Client: The target is a DUF1330 domain-containing protein from Pseudomonadota: MAAYVVITREKTLDPAKLDEYKQVAPATFERHPVMMLASHGRKEVVEGPPIDEILILEFASYDEAIAWYRSPEYQAVSETRLQGGEYRIIITEGLTAM

The starting antibody Fv, numbered sequentially along each chain, is: VH: EVQLVQSGAEVKKPGSSVKVSCKASGGNIRNYGLSWVRQAPGQGLEWMGAIFLGSATANYAQKFQGRVTITADESTSTAYMELSSLRSEDTAVYYCARSKNFSLNFLYWGQGTLVTVSS VL: NFMLTQPHSVSESPGKTVTISCTRSSGSITVFYVQWYQQRPGSAPTTVIYEDDERPSGVPDRFSGSIDSSSNSASLTISGLKTEDEADYYCQSLDNSWHSAVFGGGTKLTVL

Computed backbone of the complex, before any changes:
Amino acid sequence: MAAYVVITREKTLDPAKLDEYKQVAPATFERHPVMMLASHGRKEVVEGPPIDEILILEFASYDEAIAWYRSPEYQAVSETRLQGGEYRIIITEGLTAM
Amino acid sequence: EVQLVQSGAEVKKPGSSVKVSCKASGGNIRNYGLSWVRQAPGQGLEWMGAIFLGSATANYAQKFQGRVTITADESTSTAYMELSSLRSEDTAVYYCARSKNFSLNFLYWGQGTLVTVSS
Amino acid sequence: NFMLTQPHSVSESPGKTVTISCTRSSGSITVFYVQWYQQRPGSAPTTVIYEDDERPSGVPDRFSGSIDSSSNSASLTISGLKTEDEADYYCQSLDNSWHSAVFGGGTKLTVL
């Protein structure tokens, strides 16, 4: 079953650190295939607190999404991400497609 | 199927700029990296930079930092490479190339665009 | 600051097998995927191997890629050589910072 990673940046702390993170983050997917379902597009917070950004990622399975998040390559760059902003990241299993 | 179709050949004077386009079909441009690679006459391949729209970033080789700008227009699925302050040694064929995903593994290549810089 | 070193040229007879090496000067070859590109004279490059040993659709199985961790090198092997295989071959990988693509210097394959 596919799995989804929902990423929101709740607060921006340091845009320069976010720029640094963005330059190296794509490489963390090299051994962890991903599909972007939503990234840096048009958005609107229709209820609840504001957010600065949202991404939705699809992995082939829950275990593969977890493996990416816990990977040494992602963990190494995630510290820079956390210097750049405050985030909520949720990994969830999806439903079977029709 | 993936196709990369580039703009036509250009002749430029030293000190000017050039902007080469690459129209990509197949898949959403936010789901892959798109690179520019050049080849001077009789020379090897040289990576110039890439855009990763899905990650909101462009990466540049140090040699070209400050002279190259890579952009993309999502609505037309077209990437652009602009190289400024042209010199005669910038005479080359410029290729766009893309991966299947967010990698710099180039699966698909454009046909190339010859840029000639002469006084 | 690293290099991917390829032999300048290799040659072999039709029907035989050739191997082209690509040696990484720093960082581990096993960490960074290697790609191989074929370029015939006057043509754009085409991809014959990606992710160390994967073949794109349409590339015959006589093209294969491999990694040797002990020599810190990648190899492209072409068996059953045909005259149409005469081309320049480039290896490519990522730099140690995961930021940039780096190409080898290229190898001219002559099929005699």

Consultant: All structures and binding changes here are computed predictions, and none is confirmed by measurement.

Client: What does heavy Ser55→Leu do in CDR-H2?

Consultant: Predicted affinity is higher, and this becomes the running best. Serine only grazes target Lys22, Pro26, Met36 and His40, whereas leucine settles against Pro26, Phe29 and Met36. A larger nonpolar side chain probably suits this hydrophobic patch, where a helix meets a strand. Light His99 also gains a hydrogen bond to target Gln23.

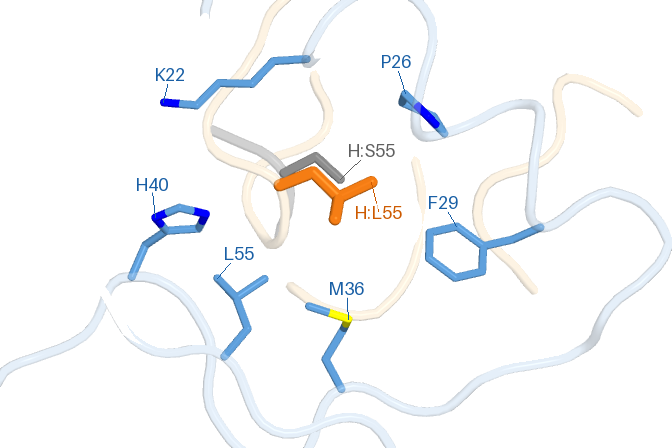
Heavy Ser55→Leu is shown with the old side chain gray, the new one orange, and target Lys22, Pro26, Phe29, Met36, His40 and Leu55 blue. Throughout, dashed lines are the polar contacts of just the one model drawn; some don't hold up in repeat predictions, and the text doesn't count them.

Client: How about light Tyr33→Trp in CDR-L1?

Consultant: It ranks lower, so tyrosine stays. Both rings lie against target Glu30 and Arg31, but tyrosine also hydrogen-bonds to Arg31 and, through its backbone, to Glu30. Tryptophan makes neither bond here, which may explain the drop.

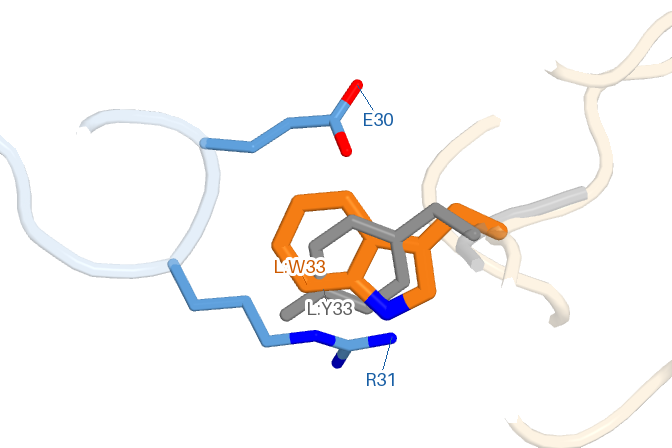
Light Tyr33→Trp is shown beside target Glu30 and Arg31.

Client: What happens with heavy Gly54→Ser/Asn59→Ile, both in CDR-H2?

Consultant: The pair is predicted to bind more weakly and is dropped. Ser54 keeps glycine's backbone hydrogen bond to target Ser39 and adds packing against Met36, while heavy Asn31 loses its own packing there. Ile59 still touches target Gln23 but cannot replace asparagine's hydrogen bond to that residue's backbone. Either mutation could be responsible.

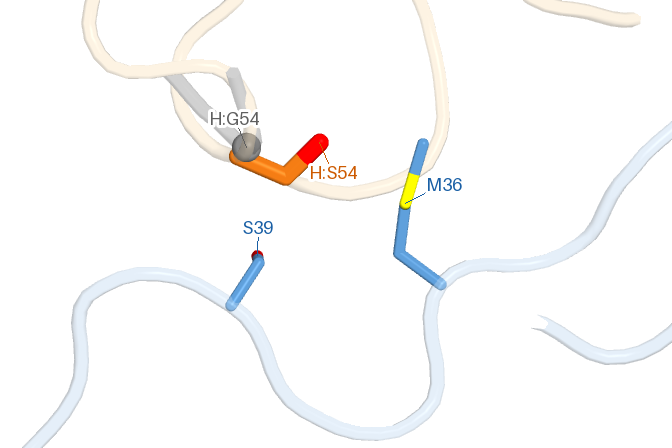
Heavy Gly54→Ser appears with target Met36 and Ser39.

Client: And light Tyr33→Glu?

Consultant: It ranks far lower than the running best. The variant cannot be placed reliably on the target, so its contacts are unknown. Plausibly, it suffers from removing the ring that rests on target Glu30 and Arg31 and from bringing a negative charge near Glu30.

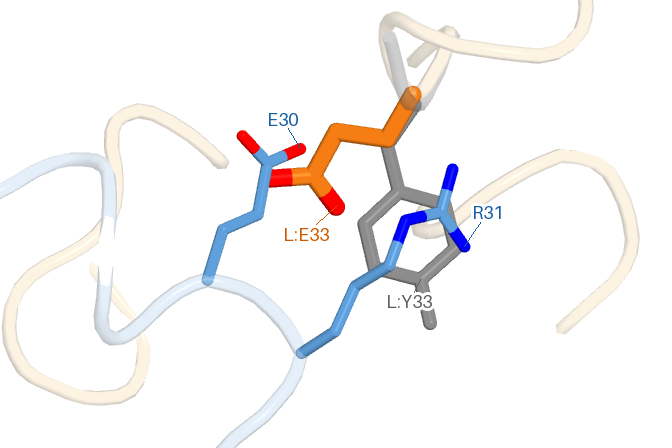
Light Tyr33→Glu is overlaid on the earlier design's pose, beside target Glu30 and Arg31.

Client: The next step combines heavy Ala56→Asp/light Val31→Ser. How does it fare?

Consultant: Predicted binding is improved, and both mutations carry forward. In CDR-H2, alanine rests against target His40, while aspartate contacts Lys22 and forms a salt bridge with it. In CDR-L1, valine's backbone hydrogen bond to target Arg31 gives way to a faint contact from serine. The new charge pair is the likelier benefit, but no variant separates the mutations.

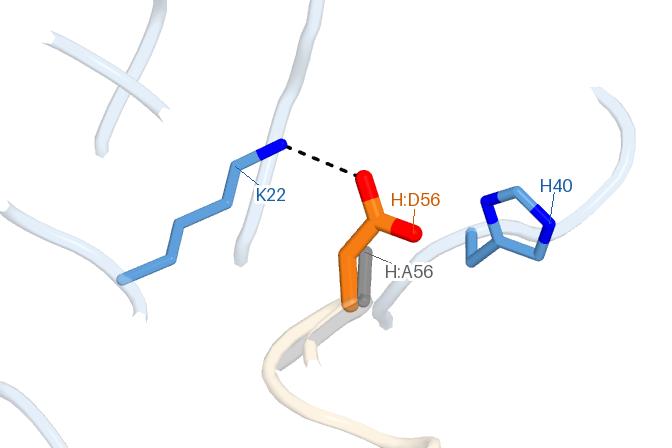
Heavy Ala56→Asp is drawn with target Lys22 and His40.

Client: What about light Phe32→Arg in CDR-L1?

Consultant: This is predicted to stabilize the complex and joins the running best. Phenylalanine hardly reaches target Glu30 and Arg31, whereas arginine lies against Glu30 and forms a salt bridge. A long, positive side chain seems well matched to that acidic helix residue. Nearby, light His99 gains packing against target Pro26 and Ala27, as light Trp98 loses its packing against Ala27.

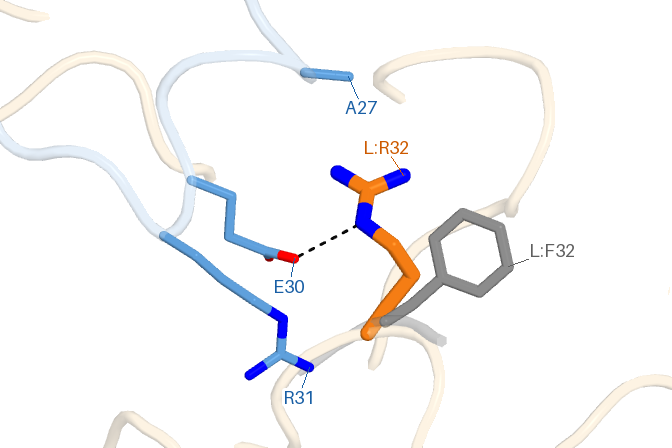
Light Phe32→Arg is shown near target Ala27, Glu30 and Arg31.

Client: How does heavy Phe52→Gln/light Ser31→Asp compare?

Consultant: Predicted affinity is lower, and neither is kept. In CDR-H2, glutamine still meets target Pro26, but a polar amide may suit proline less well than an aromatic ring does. Light Ser31 has a backbone hydrogen bond to target Arg31 in the current running best, while aspartate only brushes Glu30 and Arg31. Their separate effects are unresolved.

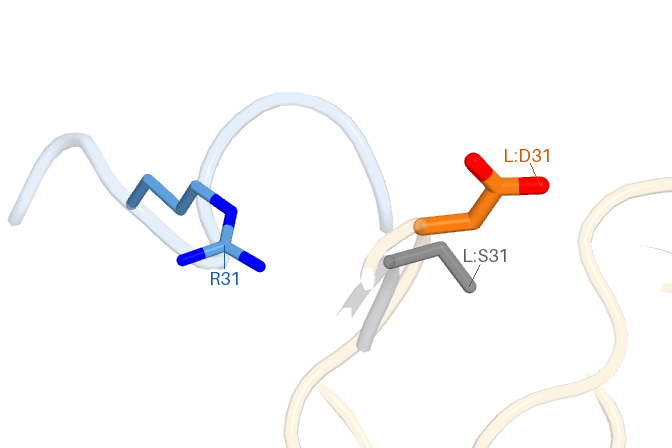
Light Ser31→Asp appears beside target Arg31.

Client: What comes of heavy Asn31→Ile in CDR-H1?

Consultant: Predicted binding is greatly reduced, so asparagine remains. It nestles against target Met35 and Met36 and hydrogen-bonds to the Met36 backbone. Isoleucine has only marginal contact with Met36, and heavy Leu55 also loses its packing against target Phe29. Despite the greasy methionines, this strand appears to favor a polar group that can engage its backbone.

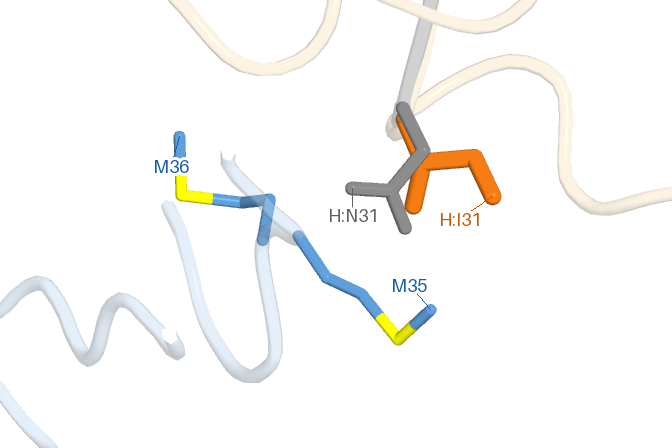
Heavy Asn31→Ile is drawn with target Met35 and Met36.

Client: And heavy Phe52→Val/light Arg32→Tyr?

Consultant: That combination ranks lower and is set aside. Valine keeps contact with target Pro26, and tyrosine with Glu30, but arginine's salt bridge is gone, as is the packing of light His99 against target Ala27. New hydrogen bonds, from heavy Arg30 to target Ser39 and from heavy Asn101 to the target Glu30 backbone, apparently do not compensate. The cost could lie with either mutation.

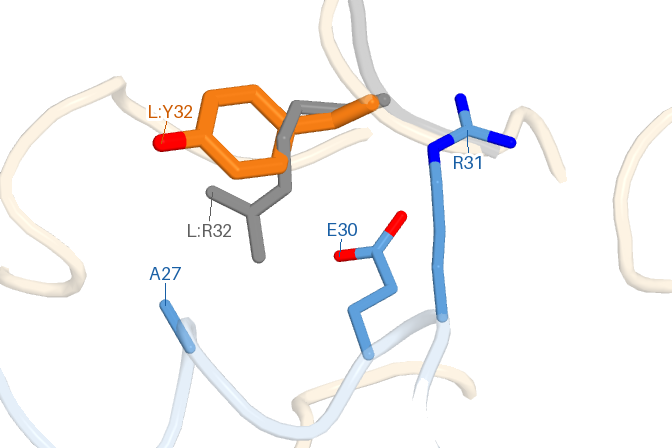
Light Arg32→Tyr is shown with target Ala27, Glu30 and Arg31.

Client: What does heavy Phe52→Leu do alone?

Consultant: It is predicted to bind more weakly, so phenylalanine stays. Leucine also sits against target Pro26, while light His99 loses its packing against target Ala27. Every replacement so far retains the proline contact yet belongs to a lower-ranked design, suggesting that a flat aromatic face fits best. Only this step isolates the position.

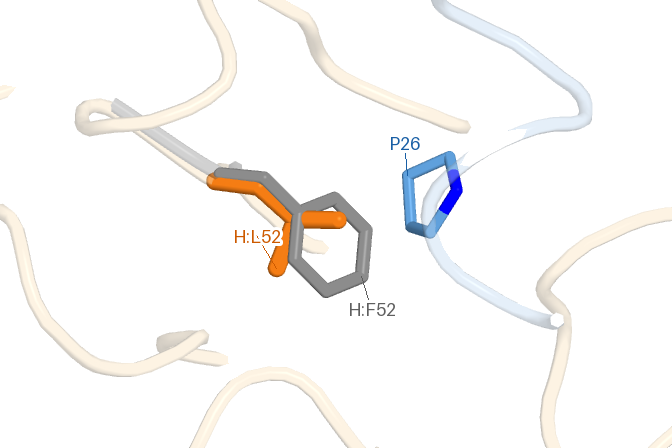
Heavy Phe52→Leu appears next to target Pro26.

Client: How about light Trp98→Gly in CDR-L3?

Consultant: The variant is predicted to bind more tightly and becomes the running best. By now tryptophan merely skims target Val24, and glycine has similarly slight contact with Gln23 and Ala27. Light His99 shifts from target Pro26 and Ala27 to pack against and hydrogen-bond with Gln23, while light Arg32 loses its salt bridge. Removing a bulky, little-used ring may let the loop settle better, but these mixed changes do not clearly explain the gain.

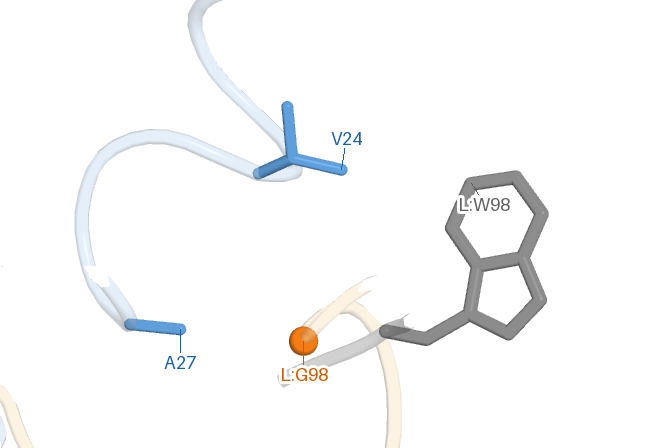
Light Trp98→Gly is drawn near target Val24 and Ala27.

Client: What is the result of light Tyr33→Lys/Gly98→Thr?

Consultant: Predicted affinity is much lower, and the running best stands. Lysine scarcely reaches target Glu30, giving up tyrosine's packing and backbone hydrogen bond, and threonine finds no lasting contact. Light Thr30 loses its bond to target Arg31, and light His99 lets go of Gln23, although light Ser31 and heavy Thr57 and Ala58 pick up bonds to those residues. Losing the ring would fit the glutamate result at light 33, but threonine may contribute.

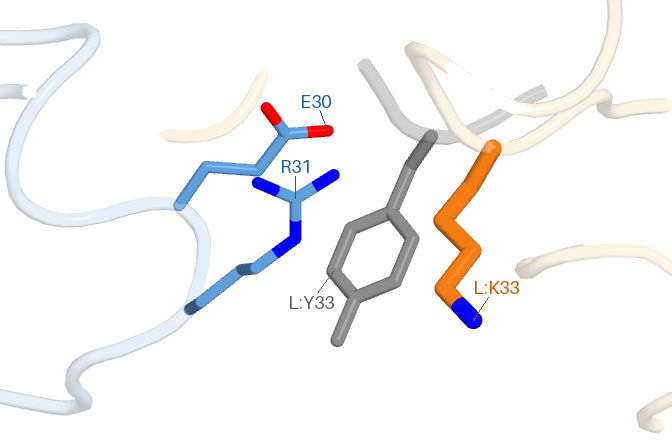
Light Tyr33→Lys is shown beside target Glu30 and Arg31.

Client: And light Leu94→Asn in CDR-L3?

Consultant: Predicted binding is essentially unchanged, so leucine is retained. It lies at the fringe of target Ala27 and Glu30, and asparagine only grazes Glu30. Light Arg32 regains its salt bridge to target Glu30 and light Tyr33 its hydrogen bond to Arg31, without evident benefit.

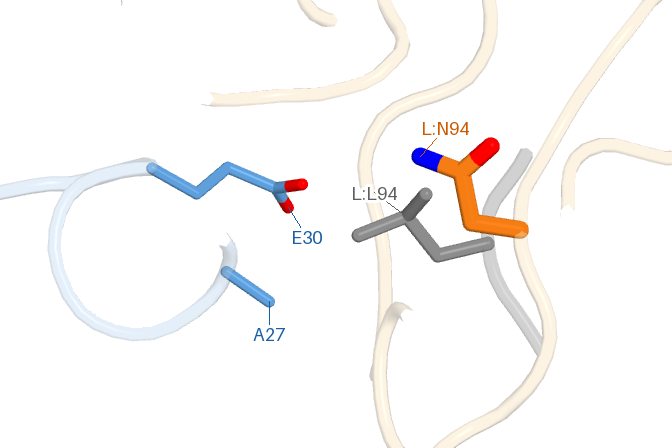
Light Leu94→Asn appears with target Ala27 and Glu30.

Client: What about light Ser97→Met in the same loop?

Consultant: It ranks about the same and is not adopted. Either side chain just brushes target Val24, so the position seems peripheral. The same salt bridge and hydrogen bond return as in the previous step, while light Tyr33 loses its backbone bond to target Glu30.

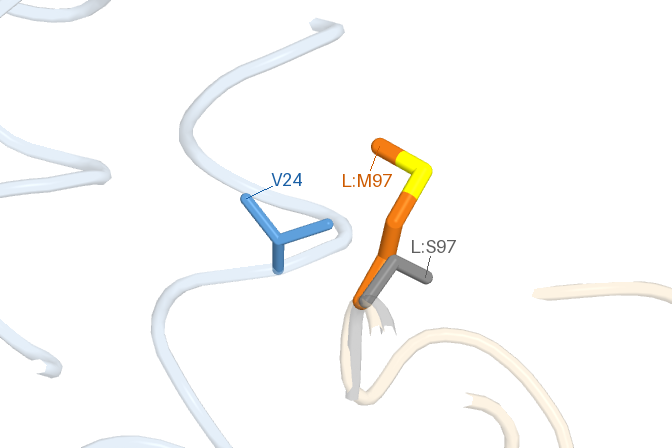
Light Ser97→Met is drawn beside target Val24.

Client: How does light Tyr33→Trp fare on the current running best?

Consultant: Predicted affinity is about level this time, and tyrosine stays. Tryptophan preserves the packing against target Glu30 and Arg31, and a hydrogen bond to Glu30's backbone replaces the one made by tyrosine's own backbone. Tyrosine also has no bond to Arg31 to lose here, which may explain why the same mutation costs more in the earlier design.

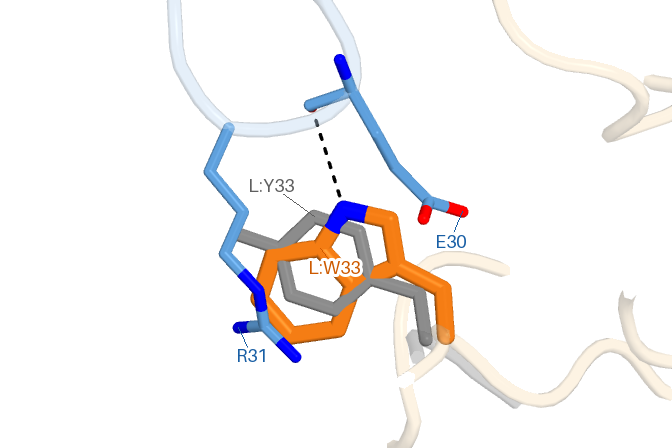
Light Tyr33→Trp appears with target Glu30 and Arg31.

Client: What happens with heavy Arg30→Glu/light Leu94→Asn?

Consultant: Together they are predicted to destabilize the complex, so neither carries forward. In CDR-H1, arginine hydrogen-bonds to the backbone of target Ser39, whereas glutamate only skims Met36 and Ser39. Light Asn94 remains marginal, and heavy Thr57, Ala58 and Asn59 gain hydrogen bonds to target Gln23. Because the light mutation is neutral alone, glutamate is the likely cause.

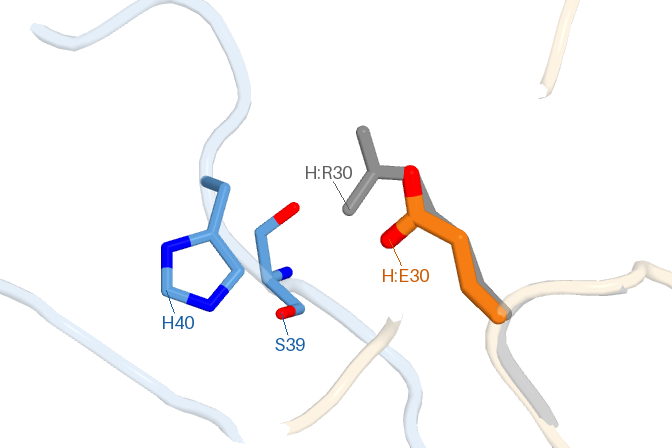
Heavy Arg30→Glu is shown near target Ser39 and His40.

Client: And heavy Arg30→Asn?

Consultant: Predicted binding is about the same, leaving the running best in place. Asparagine loses the bond to target Ser39 and hardly contacts Met36. Heavy Asp56 loses its packing against target Lys22 and lies near the like-charged Glu53, while heavy Phe102 comes off target Pro26. Arginine's hydrogen bond therefore looks dispensable, and glutamate's penalty may instead reflect its negative charge.

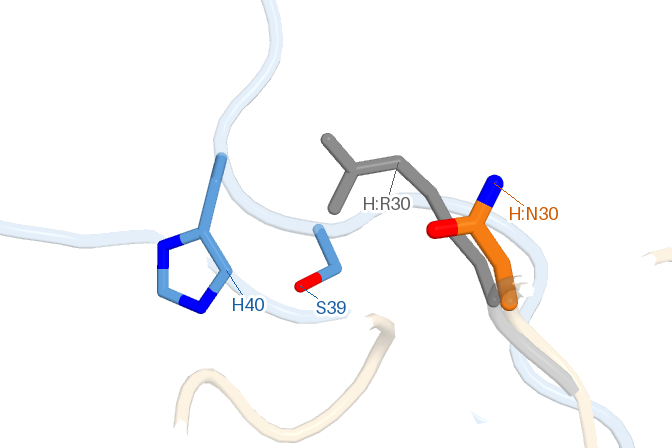
Heavy Arg30→Asn is drawn with target Ser39 and His40.

Client: Which design is best overall?

Consultant: The one carrying heavy Ser55→Leu/Ala56→Asp and light Val31→Ser/Phe32→Arg/Trp98→Gly. It ranks far higher than the start, and its interface is predicted with confidence.

Its sequence is: VH: EVQLVQSGAEVKKPGSSVKVSCKASGGNIRNYGLSWVRQAPGQGLEWMGAIFLGLDTANYAQKFQGRVTITADESTSTAYMELSSLRSEDTAVYYCARSKNFSLNFLYWGQGTLVTVSS VL: NFMLTQPHSVSESPGKTVTISCTRSSGSITSRYVQWYQQRPGSAPTTVIYEDDERPSGVPDRFSGSIDSSSNSASLTISGLKTEDEADYYCQSLDNSGHSAVFGGGTKLTVL

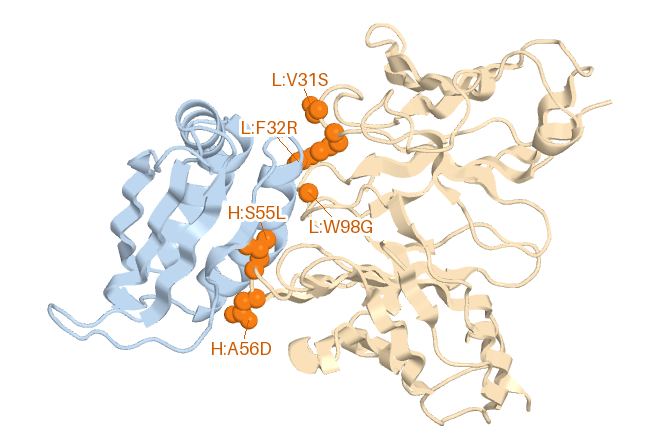
The final complex is shown with the target pale blue, the binder pale orange, and side chains that differ from the start as orange spheres.

Client: What does this target want from a binder?

Consultant: The predictions favor nonpolar cover for target Pro26, Phe29 and Met36, supplied by leucine at heavy 55, an aromatic ring at heavy 52, and heavy Phe102, which is never varied. Around that patch they favor asparagine at heavy 31 for the target Met36 backbone, and an aromatic residue at light 33, preferably tyrosine, against target Glu30 and Arg31.

Complementary charges also appear useful: aspartate at heavy 56 for target Lys22, and arginine at light 32 near target Glu30. However, the aspartate is only introduced in a pair, and the arginine's salt bridge is absent from the final model. At light 98, glycine is favored over tryptophan, while light 94 and 97 tolerate the replacements tried.

The predictions argue most strongly against isoleucine at heavy 31 and a charged residue at light 33. They also discourage losing the ring at heavy 52, changing heavy Gly54 and Asn59 together to serine and isoleucine, and probably placing a negative charge at heavy 30.